# Mutating a minibinder against Aureimonas ParE

The target is the plasmid stabilization system protein ParE from Aureimonas.

Target sequence: MRPVIFAPEAIHDIQEIHDALWERFGPLQAARSIARLLAHCEGFARFPERGRLRNDLRTGLRLVGYRRLASIAFFVDTKQVTILRVFGAGRDITSADFKRG

Starting binder sequence: EEEEEEEEEEFEEFLRMFFRMINYLLVVMEAAEDAAEKNDDDDDDDDDLFDDDVFNEGDRVLSSLLRPFDRKHPGAYRRFKQFYFQYLLSKQ

The two are predicted to dock like this:
Amino acid sequence: MRPVIFAPEAIHDIQEIHDALWERFGPLQAARSIARLLAHCEGFARFPERGRLRNDLRTGLRLVGYRRLASIAFFVDTKQVTILRVFGAGRDITSADFKRG
Amino acid sequence: EEEEEEEEEEFEEFLRMFFRMINYLLVVMEAAEDAAEKNDDDDDDDDDLFDDDVFNEGDRVLSSLLRPFDRKHPGAYRRFKQFYFQYLLSKQ
């Protein structure tokens, strides 16, 4: 079982989703949605080879959708699963989003 | 100086109360939601995550408590929102 590590940019992404849900719907919807999203990401420790490989965006990158809330971009190696970014729903994801990391 | 101390105590008391209310409501509403999902016709992936009238009503009530408090203590709303996000991170 491999640890799941959140990159700082992924934490910031999740915070932006939390804040957007909070502003649009309120604290309960934001809390429920983020808690479930985080728990879902932790599940990658057991079943990491999911989602679609997107080598066109970055070599080894995997992308998986979560409940029309987010697209989770992550990387799997022998030591860990790294959550690189968590994009809000409806976002066009391009290679420019990954050029710094 | 006593006014600053009183204001900080009032802010901390609000944070504690609101934190408890959110957590309590989440537990109750999640349990109710899980009970409702025992039917076999809930096979679809909750595409309408935000159409839950019970959660929307609870959020309306909680927001009605936050708004007056933030008026009295400017910035409290933003600080509590940031605090709660960190709490969610720490639970994992």
């Amino acid at each position: 079982m491999r640890p799941v590590i959140f990159a700082p940019e992924a934490i910031h992404d999740i915070q932006e989703i939390h804040d957007a849900l909070w502003e649009r719907f309120g604290p309960l919807q934001a809390a429920r949605s983020i808690a479930r999203l985080l728990a879902h990401c932790e599940g990658f420790a057991r079943f990491p080879e999911r989602g679609r490989l997107r080598n066109d965006l970055r070599t080894g990158l995997r992308l998986v959708g979560y409940r029309r809330l987010a697209s989770i971009a992550f990387f799997v190696d022998t030591k860990q699963v790294t959550i690189l970014r968590v994009f809000g729903a409806g976002r066009d994801i391009t290679s420019a989003d990954f050029k710094r990391g | 100086e006593e006014e600053e101390e009183e204001e900080e105590e009032e802010f901390e008391e609000f944070l504690r109360m609101f934190f408890r209310m959110i957590n309590y409501l989440l537990v109750v509403m999640e349990a109710a939601e899980d009970a409702a999902e025992k039917n076999d016709d809930d096979d679809d992936d909750d595409d309408d995550l935000f159409d839950d009238d019970v959660f929307n009503e609870g959020d309306r009530v909680l927001s009605s408590l936050l708004r007056p408090f933030d008026r009295k203590h400017p910035g409290a709303y933003r600080r509590f929102k940031q605090f709660y996000f960190q709490y969610l991170l720490s639970k994992q």

All structures and binding effects described here are computed predictions, and none has been measured.

## Trial 1: F50T/K81M

With F50T/K81M in the binder, predicted binding is greatly reduced. Binder loop residue F50 rests against target L21, F25 and L69, while K81 in helix 3 lies along target D19 and W22 and forms a salt bridge with E23. The variant cannot be placed reliably. Threonine gives up hydrophobic bulk and methionine gives up charge, so either could be responsible.

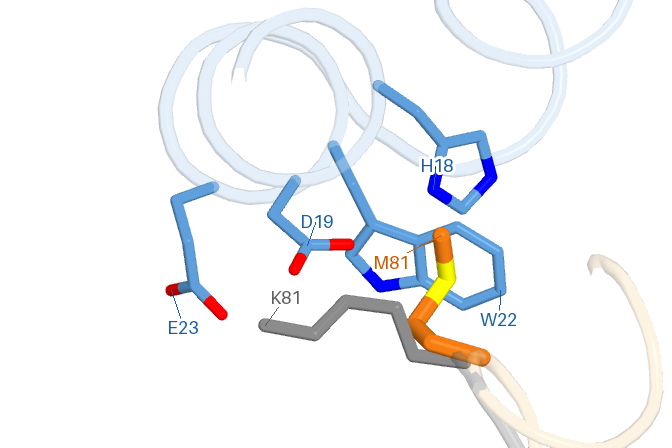
K81M overlaid on the earlier pose near target H18, D19, W22 and E23, with the old side chain gray, the new one orange and target residues blue. Only one of the repeated predictions is pictured each time, with dashes for its possible hydrogen bonds; the text counts only contacts that most of the models share.

## Trial 2: L88T

L88T sharply reduces predicted binding. This helix 3 leucine sits against target A31 and I34, and the threonine variant has no dependable bound model. Threonine is shorter, more polar and less comfortable in a helix, so it probably serves this nonpolar patch poorly.

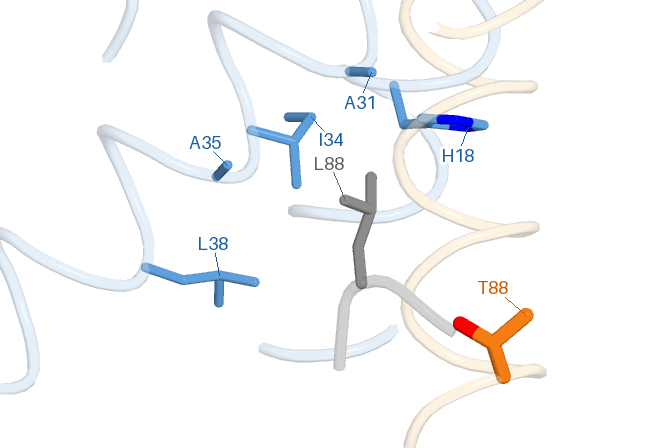
L88T overlaid on the earlier pose, with target A31, I34, A35 and L38.

## Trial 3: E33D

Predicted binding is reduced by E33D. Both acids form salt bridges from binder helix 1 to target R32 and R36, so the contacts do not explain the loss.

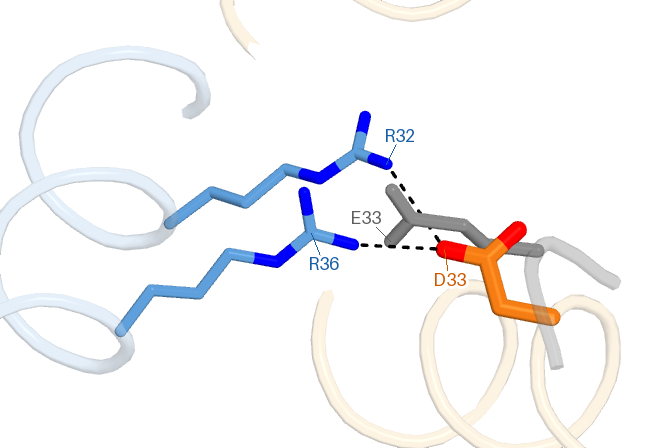
E33D beside target R32 and R36, with the old binder overlaid on the new pose.

## Trial 4: L26V/M29Q/L62F

L26V/M29Q/L62F leaves predicted binding much reduced. All three original residues touch target L28. From helix 1, binder L26 also reaches target A31 and R32, and from helix 2, binder L62 also covers target P27. The variant's placement is uncertain. Shrinking one side chain, making another polar and enlarging the third may spoil this hydrophobic cluster, but their effects cannot be separated.

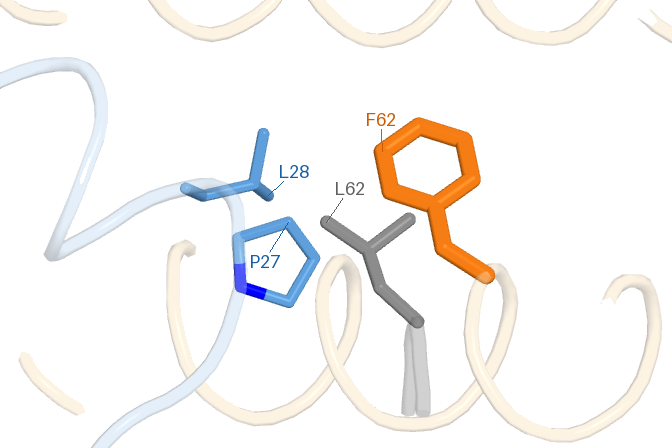
L62F with target P27 and L28.

## Trial 5: L89K

For L89K, predicted binding is strongly reduced. Binder L89, near the end of helix 3, meets target L38, and no trustworthy complex emerges with lysine there. A likely reason is the cost of bringing a charged group, which prefers water, against a hydrophobic surface.

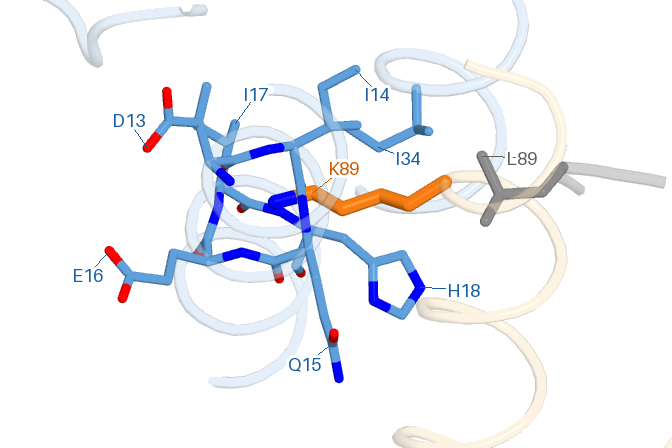
L89K overlaid on the earlier pose, with target I14, Q15, H18 and I34.

## Trial 6: E30L/F50Y/Y84S

E30L/F50Y/Y84S reduces predicted binding. In helix 1, binder L30 loses the glutamate's salt bridge to target R36 and its contact with R32, and only grazes A35. Binder Y50 keeps target L21 and F25 but exchanges L69 for Q29. In helix 3, binder S84 retains target W22 and loses A31. The missing charge pair and smaller packing surface are plausible causes, though neither is isolated.

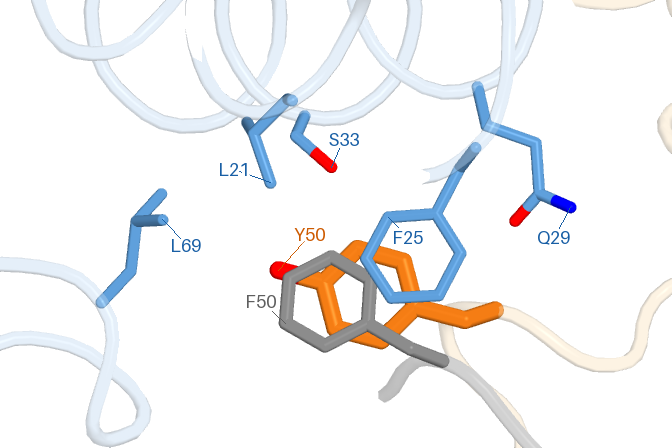
F50Y among target L21, F25, Q29, S33 and L69.

## Trial 7: L25N/D46E

With L25N/D46E, predicted binding is reduced. Binder N25 still touches target L28, but in the loop, binder E46 loses the aspartate's salt bridge to target R67 despite having the same charge. Helix 1 contacts also rearrange: binder I22 leaves target P27 and binder L26 leaves target L28 and A31, while binder Y24 and M29 gain contacts. The polar asparagine may change how this helix seats.

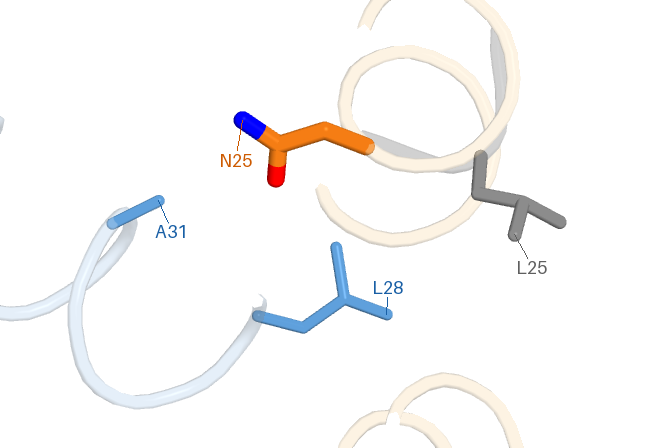
L25N near target L28 and A31, with the old binder overlaid on the new pose.

## Trial 8: D46N/Y77S/K81I

Predicted binding is heavily reduced by D46N/Y77S/K81I. In the running best, Y77 in helix 3 both leans on and hydrogen-bonds to target W22, while binder D46 and K81 pair with target R67 and E23, respectively. The variant has no reliable bound arrangement. Removing an aromatic ring and both charges probably costs those interactions without supplying replacements.

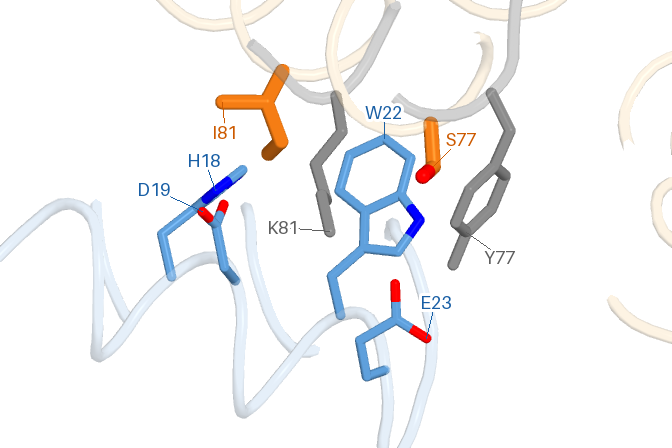
K81I and Y77S overlaid on the earlier pose, with target H18, D19, W22 and E23.

## Trial 9: E33D/L49Y/K81Q

E33D/L49Y/K81Q gives reduced predicted binding. Binder D33 bridges to target R32 but not R36. In the binder loop, Y49 makes no lasting contact where leucine had a backbone hydrogen bond to target R32, and binder D52 loses its salt bridge to that arginine. Binder Q81 stays against target D19 and W22 but offers E23 only a hydrogen bond. Weaker charge pairing across these sites may explain the result.

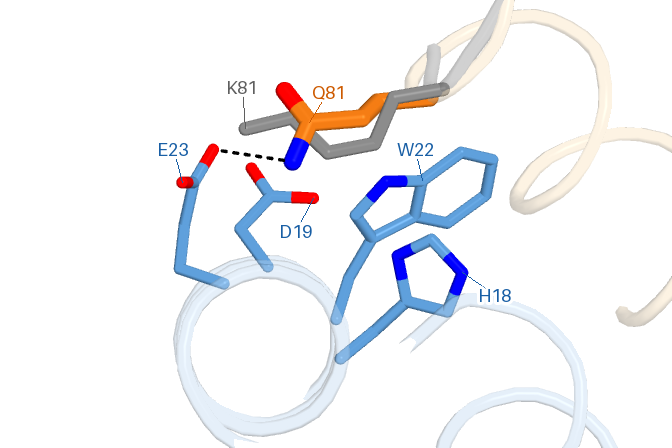
K81Q with target H18, D19, W22 and E23.

## Trial 10: L25E/L26V/E30R

After L25E/L26V/E30R, predicted binding is reduced. Helix 1 loses much of its hold: binder E25 merely brushes target A31, and binder V26 and R30 have no stable partners. The original leucines both covered target L28, and the glutamate paired with target R36. Lost hydrophobic packing and a positive charge facing target R32 and R36 could both contribute.

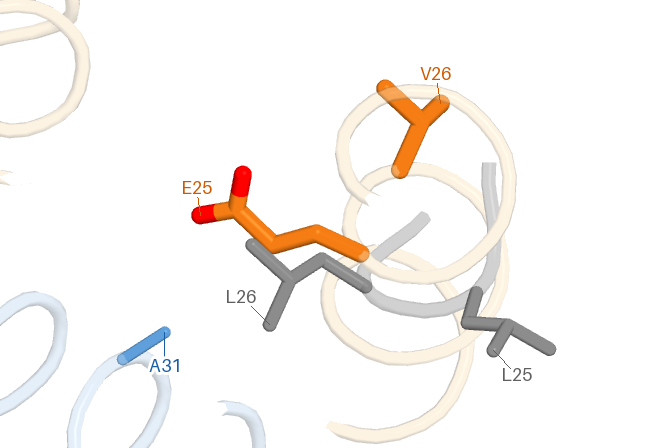
L26V and L25E near target A31, with the old binder overlaid on the new pose.

## Trial 11: M29L/E33D/K81R

M29L/E33D/K81R improves predicted binding, and this variant replaces the starting design as the running best. Binder R81 keeps the lysine's contacts, adds target H18, and forms salt bridges with both D19 and E23. Arginine's broad guanidinium group suits such neighboring acids. Binder L29 only skims target L28, D33 retains its bridges to target R32 and R36, and binder F85 picks up target I34.

Since E33D alone was unfavorable, K81R is a tempting explanation, but no variant separates it from M29L.

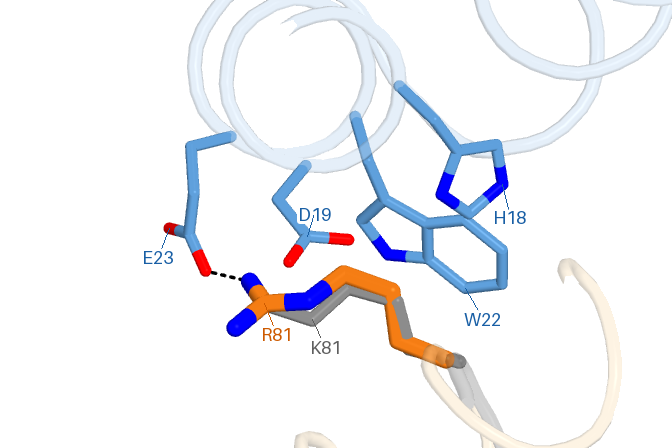
K81R with target H18, D19, W22 and E23.

## Trial 12: L49K/Y84F

Predicted binding is greatly reduced with L49K/Y84F. In the running best, loop residue L49 lies against target R67 and L69, and binder Y84 against target W22 and A31. The variant cannot be positioned with confidence. Lysine might be repelled by target R67, or the tyrosine hydroxyl might matter in a way the contacts do not reveal.

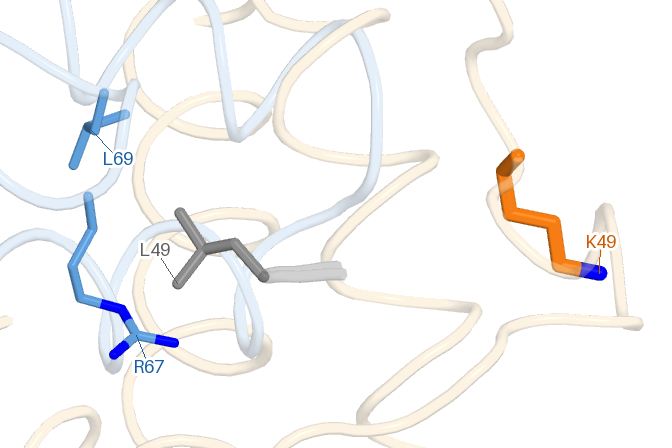
L49K overlaid on the earlier pose beside target R67 and L69.

## Trial 13: F55W

With F55W, predicted binding is improved, and the mutation joins the running best. Both rings reach from helix 2 to target L28 and R32. The larger indole may cover the leucine and the arginine's long side chain more fully. The contacts alone do not establish this, since no new partner appears and some are lost elsewhere, including the bridge from binder D52 to target R32.

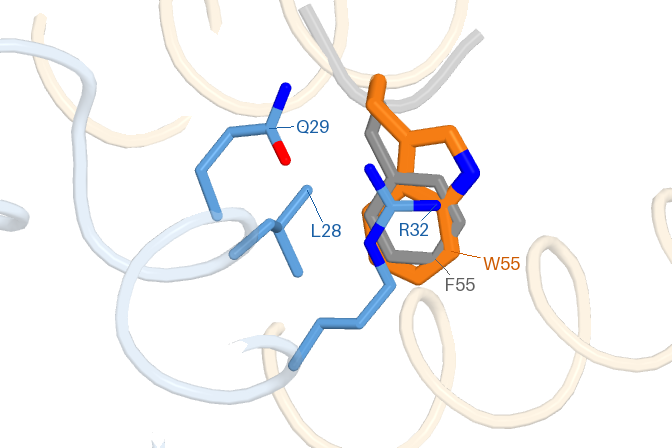
F55W with target L28, Q29 and R32.

## Trial 14: S63N

S63N leaves predicted binding essentially unchanged, so serine stays. This helix 2 serine has only marginal contact with target G26 and P27, whereas asparagine hydrogen-bonds to the backbone of target F25. The new bond may do little more than replace one with water.

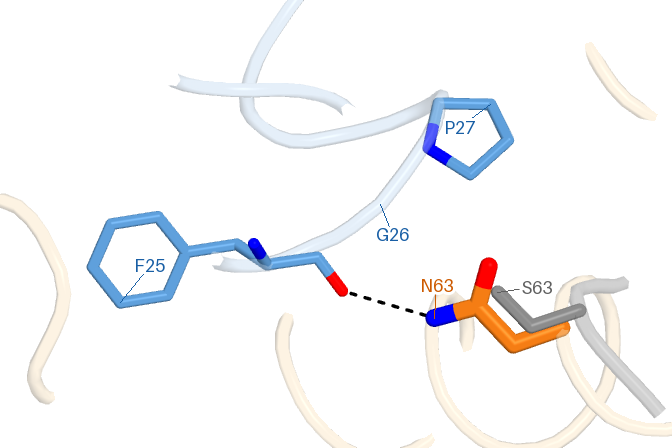
S63N beside target F25, G26 and P27.

## Trial 15: L88T

L88T, now made in the updated running best, again greatly reduces predicted binding. Binder L88 still nestles against target A31 and I34, and the variant again lacks a credible placement. The gains elsewhere apparently cannot compensate for losing this leucine.

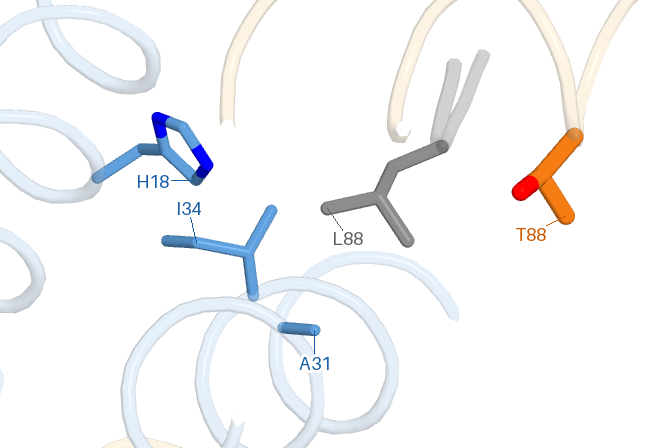
L88T overlaid on the earlier pose, with target H18, A31 and I34.

## Trial 16: G58F/Y77R

Predicted binding is improved by G58F/Y77R, and both mutations are kept. Binder R77 trades the tyrosine's packing and hydrogen bond with target W22 for a salt bridge to E23. In helix 2, F58 scarcely reaches target L28, like the glycine before it, while binder F85 regains target I34. The new charge pair may help, as may replacing a flexible glycine within a helix, but this trial cannot distinguish the two.

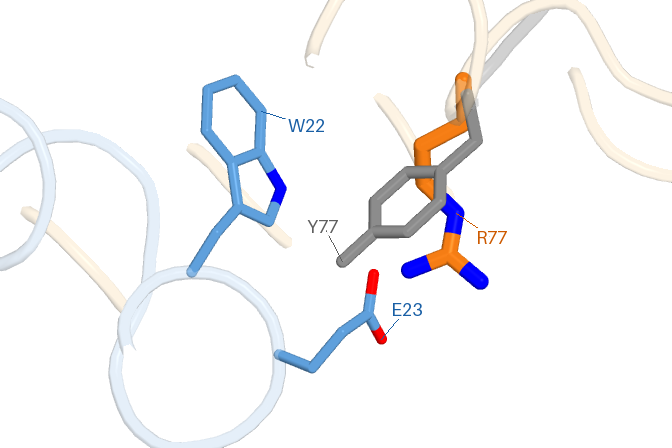
Y77R with target W22 and E23.

## The final design and what ParE wants

The best design overall comes from trial 16. It carries M29L/E33D/F55W/G58F/Y77R/K81R, and its predicted binding is greatly improved over the start, with a confidently modelled interface.

Final binder sequence: EEEEEEEEEEFEEFLRMFFRMINYLLVVLEAADDAAEKNDDDDDDDDDLFDDDVWNEFDRVLSSLLRPFDRKHPGARRRFRQFYFQYLLSKQ

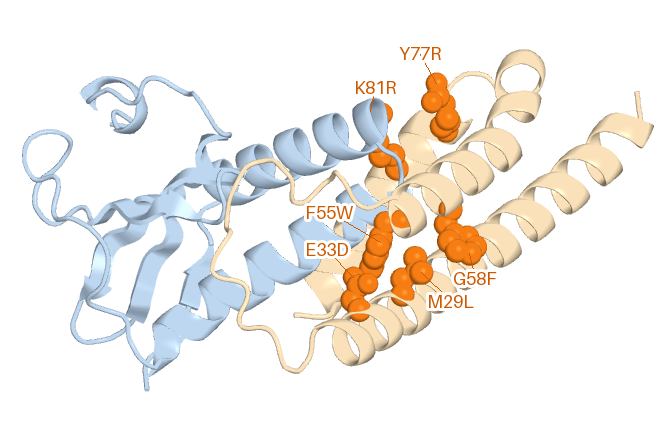
The final complex, with the target pale blue, the binder pale orange and side chains that differ from the start shown as orange spheres.

The predictions favor substantial hydrophobic side chains at the end of binder helix 3. The clearest evidence is for L88, against target A31 and I34, and L89, against target I11 and L38. Binder F80, Y84 and F85 extend this face toward target W22 and H18, though none was tested alone.

Around target P27 and L28, the favored design has a nonpolar cluster of binder I22, L25, L26 and L62, with tryptophan preferred to phenylalanine at binder position 55. Binder F50 covers target L21 and F25. Binder D59 hydrogen-bonds to the backbone of target L28 and Q29, but was never varied.

The predictions also favor complementary charges: arginines at binder positions 77 and 81 facing the target's acidic D19/E23 patch, and acids at binder positions 30, 33 and 46 facing target R36, R32 and R67/R68. Most of that evidence comes from combined mutations.

For predicted binding, avoid threonine at binder position 88, lysine at 89, and combinations that thin the hydrophobic cluster or strip away charge pairs. An extra hydrogen bond, as with S63N, need not bring a predicted gain.